# Nanobody design against a Boudabousia ATP synthase delta/epsilon protein

The target is an ATP synthase F1 complex delta/epsilon subunit N-terminal domain-containing protein from Boudabousia.

Target sequence: MSMHASVVSRTETLFDGECSAVVVPASSGQLGILPGHEPLIGVLGKGTLKITTGTDELMFEIGDGIFSVDDDLVTIACQSGKAA

Starting nanobody, numbered sequentially along the chain: QVQLVESGGGLVQAGGSLRLACIASGRLPGIKFYAWFRQAPGKEREFVAAISVAGGSAYYGESVKGRFTISRDNAKNTVYLQMNRLKPEDTAVYFCAAVKRVRRASSRPGSDMFWGQGTQVTVSS

Backbone model:
């Protein structure tokens, strides 16, 4: 089972590929997203984004923004970010 | 692909109001939401508000909740930001953004983000 994650900022795409899980730093708290997740839009807080790709985990320090999930496409639209 | 043009910025006294507009053009089908971000001198760009295209749900950053309202006129492809009870801390360049579902070479779609050039808002004390 897989999803597609796109992590985009003002100046670059930080990640764009398949994944099995994403943990977002939502403003209300940490939120895990897995394949089949219901449609959702939420506000990001500053924090750590985790993307699981097979057996690897990728981490990004991201700033404020918005996220969405629908049809197993996770979108992270943030003001800034970098690999941790 | 997607062009965004902001307008409505200017100089206003604290306590006042401004209404920003963002006109979208180009290949608009597939846009999931529009957003406003802002950047004050010497600070990081800050999320302000977003509105979903489907359903029109609005989302706000903590610093503007209760004072700012995002809305959209679908017929005019225009997103508005009504800014009330403005404070000197709201002084910034305000940028419109759109996030669009796009086809990739892979079997799954991804997302791209498009930005306007920004409009200056200055709130004097």
């Amino acid at each position: 089972m897989s999803m597609h994650a796109s992590v985009v900022s003002r100046t670059e795409t930080l990640f764009d590929g398949e994944c099995s899980a994403v943990v977002v730093p939502a403003s209300s708290g940490q939120l895990g997203i897995l394949p089949g997740h219901e449609p959702l839009i939420g506000v990001l807080g500053k924090g750590t984004l985790k993307i699981t790709t097979g057996t690897d985990e990728l981490m990004f320090e991201i700033g404020d923004g918005i996220f969405s999930v629908d049809d197993d496409l996770v979108t992270i639209a943030c003001q800034s970010g970098k690999a941790a | 692909q997607v062009q965004l043009v902001e307008s409505g910025g200017g100089l206003v006294q604290a306590g006042g109001s401004l209404r920003l507009a963002c006109i979208a053009s180009g290949r608009l089908p597939g846009i999931k939401f529009y957003a406003w971000f802002r950047q004050a001198p010497g600070k990081e760009r800050e999320f302000v508000a977003a509105i979903s295209v489907a359903g029109g749900s609005a989302y706000y950053g903590e610093s503007v909740k209760g004072r700012f309202t995002i809305s959209r006129d679908n017929a005019k492809n225009t997103v508005y930001l009504q800014m009330n009870r403005l404070k000197p801390e709201d002084t910034a360049v305000y940028f419109c953004a759109a996030v669009k579902r796009v086809r990739r070479a892979s079997s799954r779609p991804g997302s791209d983000m498009f930005w306007g050039q920004g409009t200056q808002v200055t709130v004097s004390s």

All structures and binding effects described here are computed predictions, and none has been measured.

## Trial 1: K32R, S57G, S111V

Lys32 in the binder's CDR1 forms a salt bridge with target Asp70 and hydrogen bonds with target Ser68 and Thr75. Ser57 in CDR2 has no consistent contact. Ser111 in CDR3 makes a backbone hydrogen bond to target Ser6 and lies against target Thr75, hydrogen bonding to it as well.

The variant comes out about level with the starting design in the prediction, so the start remains the running best. Arg32 only grazes target Asp70, while Val111 trades serine's hydrogen bonds for packing against target Ser6, Val8 and Thr75. A loss at one position may be masking a gain at another.

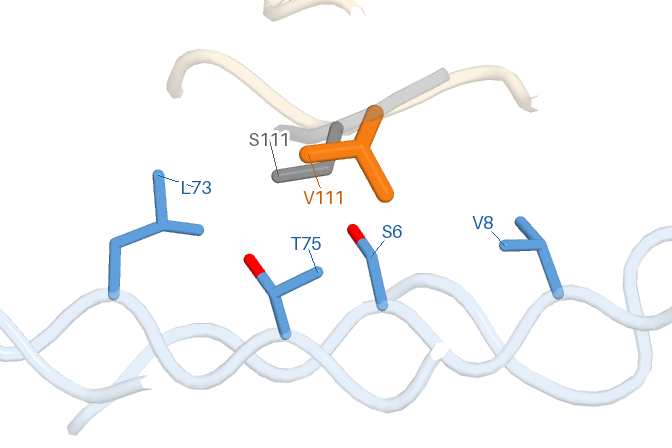
S111V, with the old side chain in gray, the new one in orange, and target Ser6, Val8, Leu73 and Thr75 in blue. Dashes in these pictures mark polar contacts in a single prediction; the text counts only contacts that most of the models share.

## Trial 2: A58G, S107G, S111V

Ala58 in CDR2 and Ser107 in CDR3 make no lasting contact with the target. Binder Ser111 again starts with its hydrogen bonds to target Ser6 and Thr75.

This combination comes out far ahead in the prediction and becomes the running best. Neither glycine engages the target, and Val111 sits against target Ser6, Val8 and Thr75. Binder Phe33 gains packing with target Ile41 and Ser68, and binder Val99 with target Ala77, while binder Arg101 leaves target Leu73. A compact, nonpolar valine plausibly suits the methyl groups on these target strands, and the glycines may help the loops settle. The gain cannot be assigned to any one substitution.

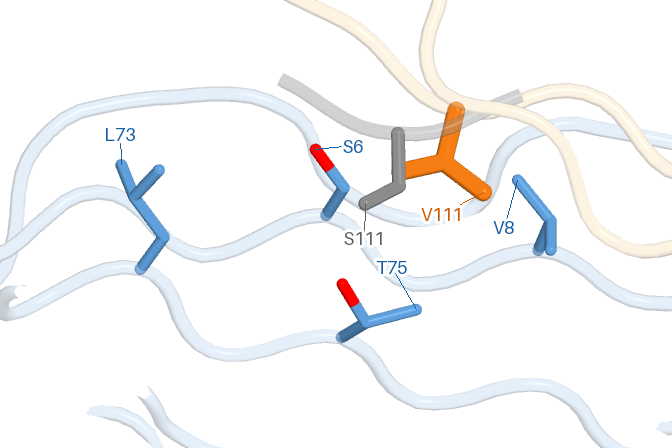
S111V beside target Ser6, Val8, Leu73 and Thr75.

## Trial 3: A50Y, S52V, V111L

In CDR2, Ala50 rests on target Ile66 and Ser52 brushes target Ile41. Binder Val111 covers target Ser6, Val8 and Thr75.

The prediction puts this variant far behind the running best, and it is dropped. The binder cannot be placed reliably on the target, so there are no new contacts to interpret. All the replacements are larger, which makes crowding a possible cause.

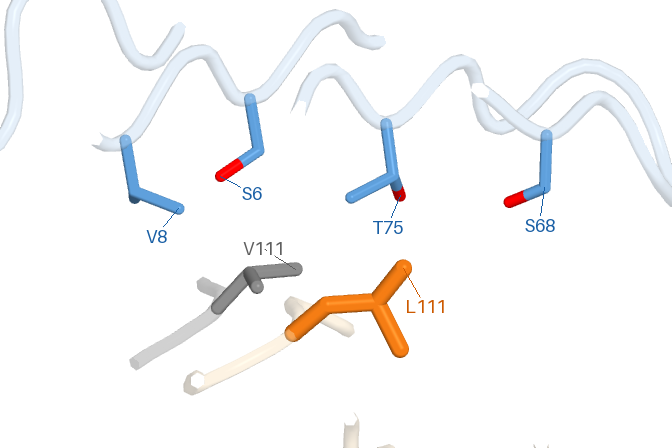
V111L with target Ser6, Val8, Ser68 and Thr75.

## Trial 4: G55D

Gly55 in CDR2 has no regular partner on the target, and this substitution gives it a negatively charged side chain.

The result is roughly a tie in the prediction, and glycine stays. Asp55 also remains clear of the target, which probably explains the small effect. Binder Glu44 loses a salt bridge with target Lys46, and binder Val111 loses contact with target Val8, at no evident cost.

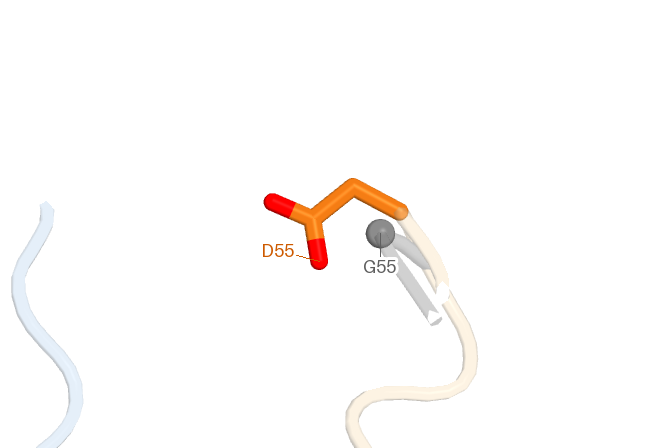
G55D, with no target residue near enough to be drawn.

## Trial 5: F33Y, Y59F, P109S

Phe33 in CDR1 and Tyr59 in CDR2 both lie against target Ile41 and Ile66, with Phe33 also reaching target Ser68. Pro109 in CDR3 rests on target His4.

The variant falls far behind in the prediction and is not kept. Of those target partners, Tyr33 retains only Ile66 and Phe59 only Ile41, while Ser109 merely skims His4 and Leu73. Binder Val111 gains a backbone hydrogen bond to target Ser6, but binder Val99 loses target Ala77. Thinner hydrophobic packing is a likely reason, although the responsible substitution is not isolated.

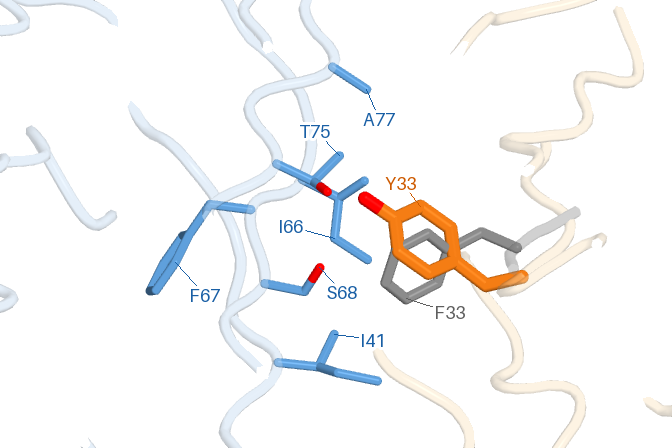
F33Y among target Ile41, Ile66, Phe67, Ser68, Thr75 and Ala77.

## Trial 6: S52L, R104E, M113Y

Binder Ser52 lightly touches target Ile41. In CDR3, Arg104 forms a salt bridge with target Asp16, and Met113 lies across target Val8 and Ala77.

Together these substitutions come out far behind in the prediction, leaving the running best unchanged. No dependable complex emerges. Glu104 would face target Asp16 with a like charge, and a rigid tyrosine may not fit where flexible methionine does, but both explanations are inferences from the old contacts.

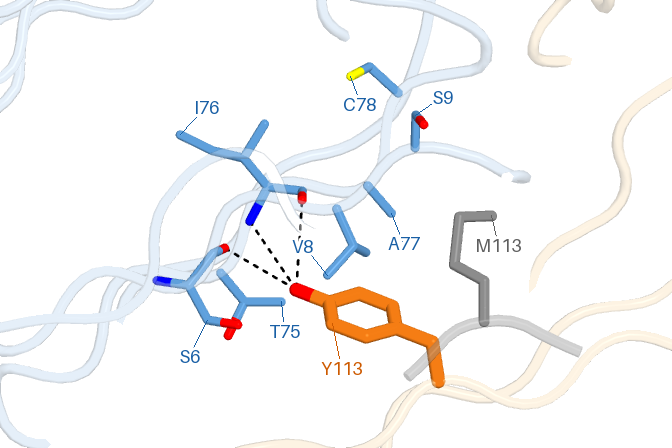
M113Y near target Ser6, Val8, Thr75, Ala77 and their neighbors.

## Trial 7: Y59W, R108I, V111L

Binder Tyr59 covers target Ile41 and Ile66, and Arg108 in CDR3 grazes target His4, Gly17 and Glu18. Binder Val111 sits on target Ser6, Val8 and Thr75.

In the prediction this design ends far behind, and it is set aside. Its position on the target is too uncertain to give contacts. Leu111 also appears in trial 3, which hints at limited room there, but the larger ring at binder position 59 or the loss of Arg108 could matter too.

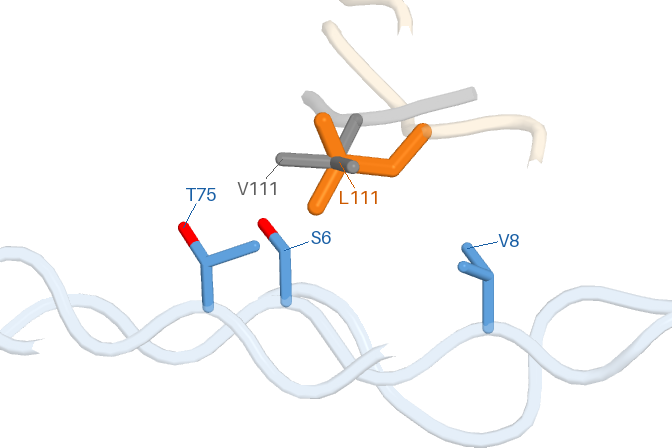
V111L alongside target Ser6, Val8 and Thr75.

## Trial 8: G110R

Gly110 in CDR3 makes only glancing contact with target Ser6 and Asp16. The substitution adds a long, positively charged side chain.

Arginine comes out ahead in the prediction and joins the running best. Arg110 itself has no persistent target contact. Binder Arg101 regains packing with target Leu73, while binder Lys32 loses its hydrogen bonds to target Ser68 and Thr75. These contacts do not clearly explain the gain. Longer-range attraction to target Asp16 or a less flexible loop might contribute.

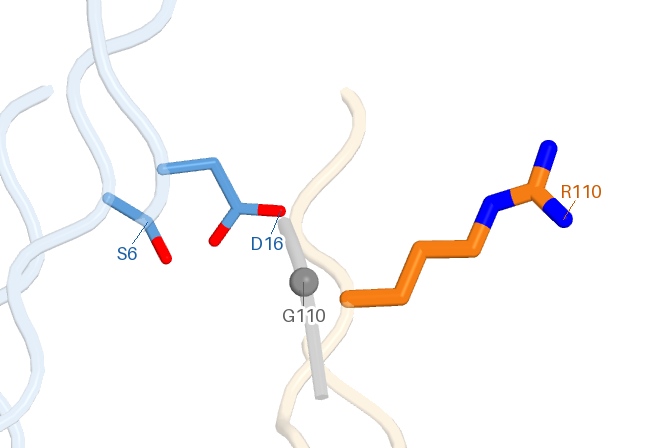
G110R with target Ser6 and Asp16.

## Trial 9: V99I

Val99 in CDR3 rests against target Ala77, and isoleucine extends it by one carbon.

The prediction is essentially unchanged, so valine is retained. Ile99 meets the same alanine, and framework Phe47 gains contact with target Ile66. Either branched, nonpolar side chain appears to serve here.

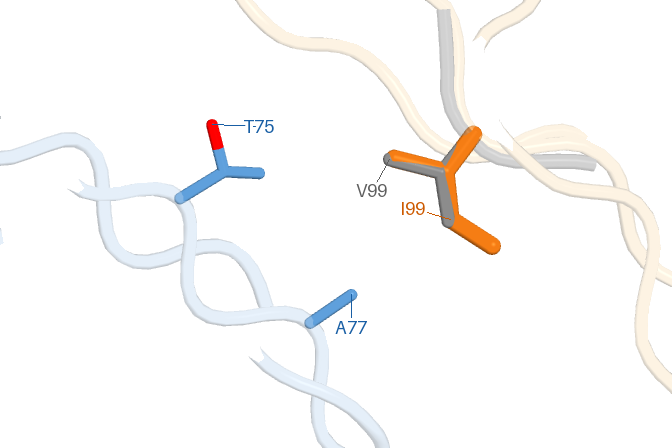
V99I next to target Thr75 and Ala77.

## Trial 10: Y59V, R108L, M113I

In the running best, Tyr59 contacts target Ile41 and Ile66, Arg108 leans on target His4, and Met113 spans target Val8 and Ala77.

This set lands far behind in the prediction and is discarded. No reliable binding arrangement is found. Valine and isoleucine are hydrophobic but may lack the reach of the tyrosine and methionine they replace. Their effects cannot be separated from each other or from R108L.

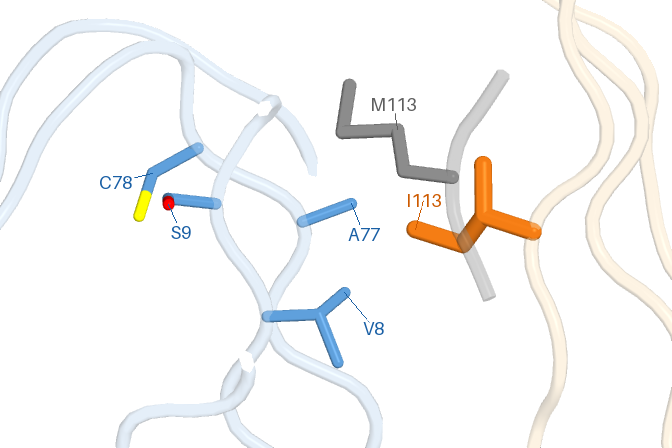
M113I with target Val8, Ser9, Ala77 and Cys78.

## Trial 11: A105P

Ala105 lies in CDR3 with no sustained target contact, and proline restricts the backbone there.

The two designs finish about even in the prediction, and alanine stays. Pro105 does not engage the target either, so the loop seems to tolerate the restriction without benefiting from it.

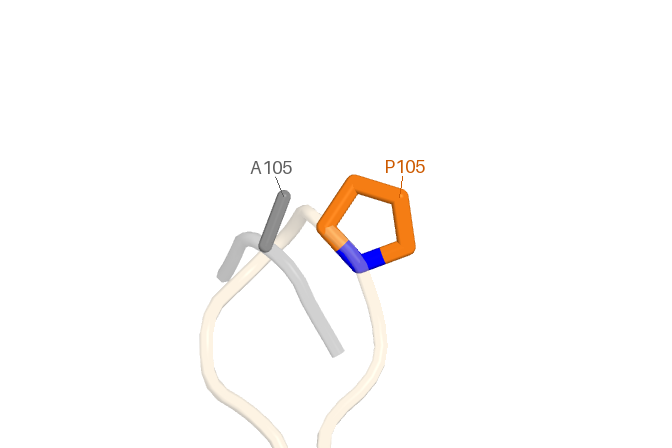
A105P, with no target residue close enough to show.

## Trial 12: S52V

Binder Ser52, in slight contact with target Ile41, is now replaced on its own.

Valine comes out neither clearly ahead nor behind in the prediction and is not carried forward. It makes fuller contact with target Ile41. In the binder framework, Phe37 gains contact with target Asp64, and Glu44 loses its salt bridge with target Lys46. These changes may offset each other. S52V alone is therefore unlikely to explain trial 3.

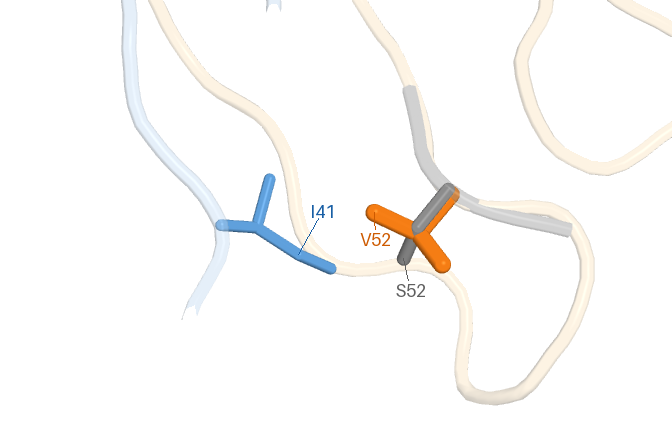
S52V beside target Ile41.

## Trial 13: V111M

Binder Val111, seated on target Ser6, Val8 and Thr75, gives way to a longer, unbranched side chain.

Methionine comes out behind in the prediction, so the running best keeps valine. Met111 touches the same target residues, but binder Arg101 loses its salt bridge with target Asp70. The extra length may disturb how CDR3 sits, a reading that also fits the leucine variants in trials 3 and 7.

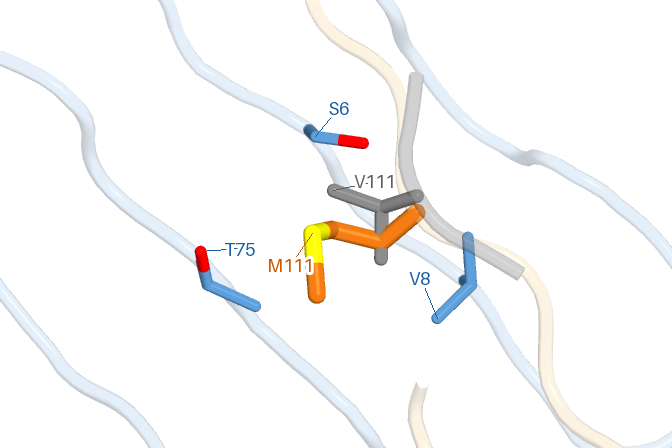
V111M with target Ser6, Val8 and Thr75.

## Trial 14: R101Y

Arg101 in CDR3 forms a salt bridge with target Asp70, lies along target Leu73 and hydrogen bonds to target Thr75.

The prediction rates the variant on a par with the running best, which keeps arginine. Tyr101 gives up the salt bridge but keeps the other contacts and adds packing against target Thr75. Binder Glu44 loses its hydrogen bond to target Gln79, and binder Pro109 parts from target His4. Ring packing may compensate for the charge pair, which does not appear essential.

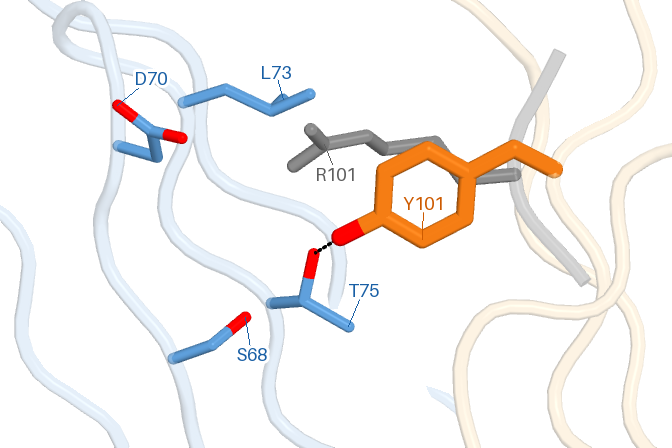
R101Y among target Ser68, Asp70, Leu73 and Thr75.

## Trial 15: Y59N

Binder Tyr59 lays its ring over target Ile41 and Ile66. Asparagine is smaller and more polar.

This substitution alone puts the design far behind in the prediction, and tyrosine is retained. Asn59 only brushes target Ile41 and Val43, although binder Ala50 gains contact with target Ile66. The hydrophobic patch probably needs a broader surface than a short amide can offer.

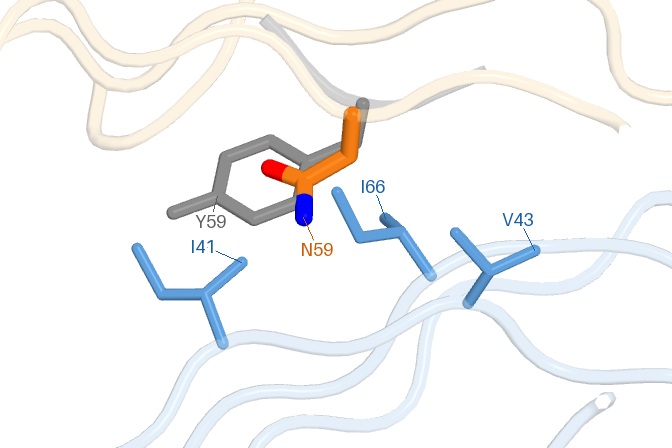
Y59N facing target Ile41, Val43 and Ile66.

## Trial 16: S52T, Y59H, R103P

Binder Ser52 grazes target Ile41, and binder Tyr59 covers target Ile41 and Ile66. Arg103 in CDR3 just reaches target Leu73.

The variant comes out about level in the prediction, and the running best stands. Thr52 and His59 both lie against target Ile41, while Pro103 has no regular contact. Binder Arg108 gains target Leu73, and binder Pro109 loses target His4. Unlike asparagine, histidine preserves a flat ring, and threonine may help it cover the patch.

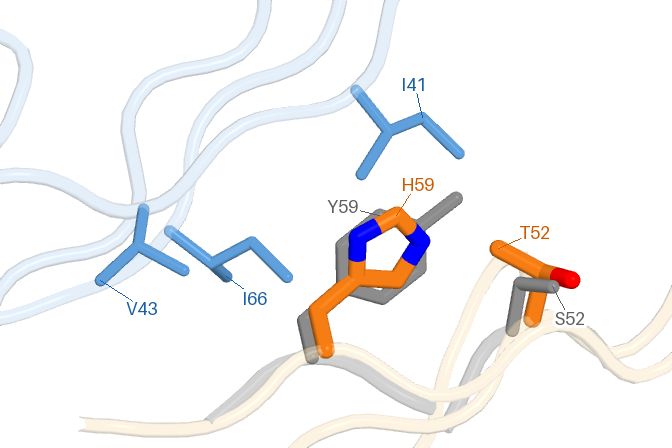
Y59H and S52T with target Ile41, Val43 and Ile66.

## The final design and what the target favors

The overall best is the design from trial 8, which carries A58G, S107G, G110R and S111V. It comes out far ahead of the start in the prediction, with a confidently modelled interface.

Final sequence: QVQLVESGGGLVQAGGSLRLACIASGRLPGIKFYAWFRQAPGKEREFVAAISVAGGSGYYGESVKGRFTISRDNAKNTVYLQMNRLKPEDTAVYFCAAVKRVRRASGRPRVDMFWGQGTQVTVSS

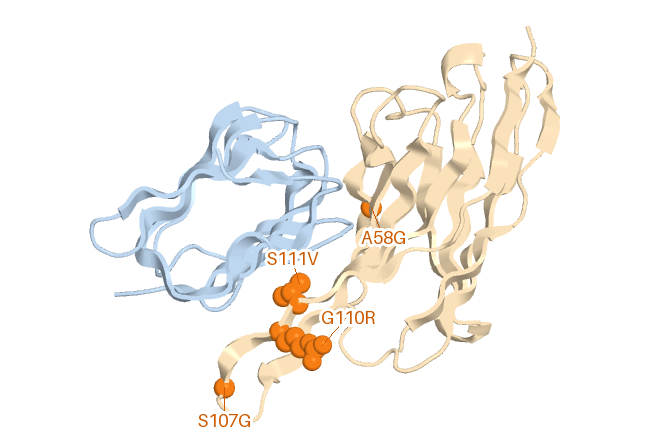
The whole final complex, with the target in pale blue, the binder in pale orange and side chains that differ from the start as orange spheres.

The predictions favor aromatic cover for target Ile41, Val43 and Ile66, supplied by binder Phe33, Phe47 and Tyr59. The evidence is clearest at position 59, where asparagine is costly and histidine is tolerated in combination. Phenylalanine, tryptophan and valine appear there only in combinations that fall far behind.

Over target Ser6, Val8, Thr75 and Ala77, they favor closely fitted nonpolar side chains from CDR3: compact valine at 111, methionine at 113, and valine or isoleucine at 99.

Around this core, the modelled salt bridges join binder Lys32 and Arg101 to target Asp70, binder Arg104 to target Asp16, and binder Glu44 to target Lys46. Tyrosine serves about equally at binder position 101, and arginine is preferred to glycine at 110 despite lacking a direct partner. Binder Arg108 and Pro109 rest on target His4, while framework Phe37, Arg45 and Trp115 cover the area around target Arg10 and Gln79.

The predictions argue against lengthening binder residue 111 or putting a small polar side chain at 59. Less certainly, because they are tested only in combination, they disfavor bulk at 50, tyrosine at 33, a negative charge at 104, and tyrosine or isoleucine at 113.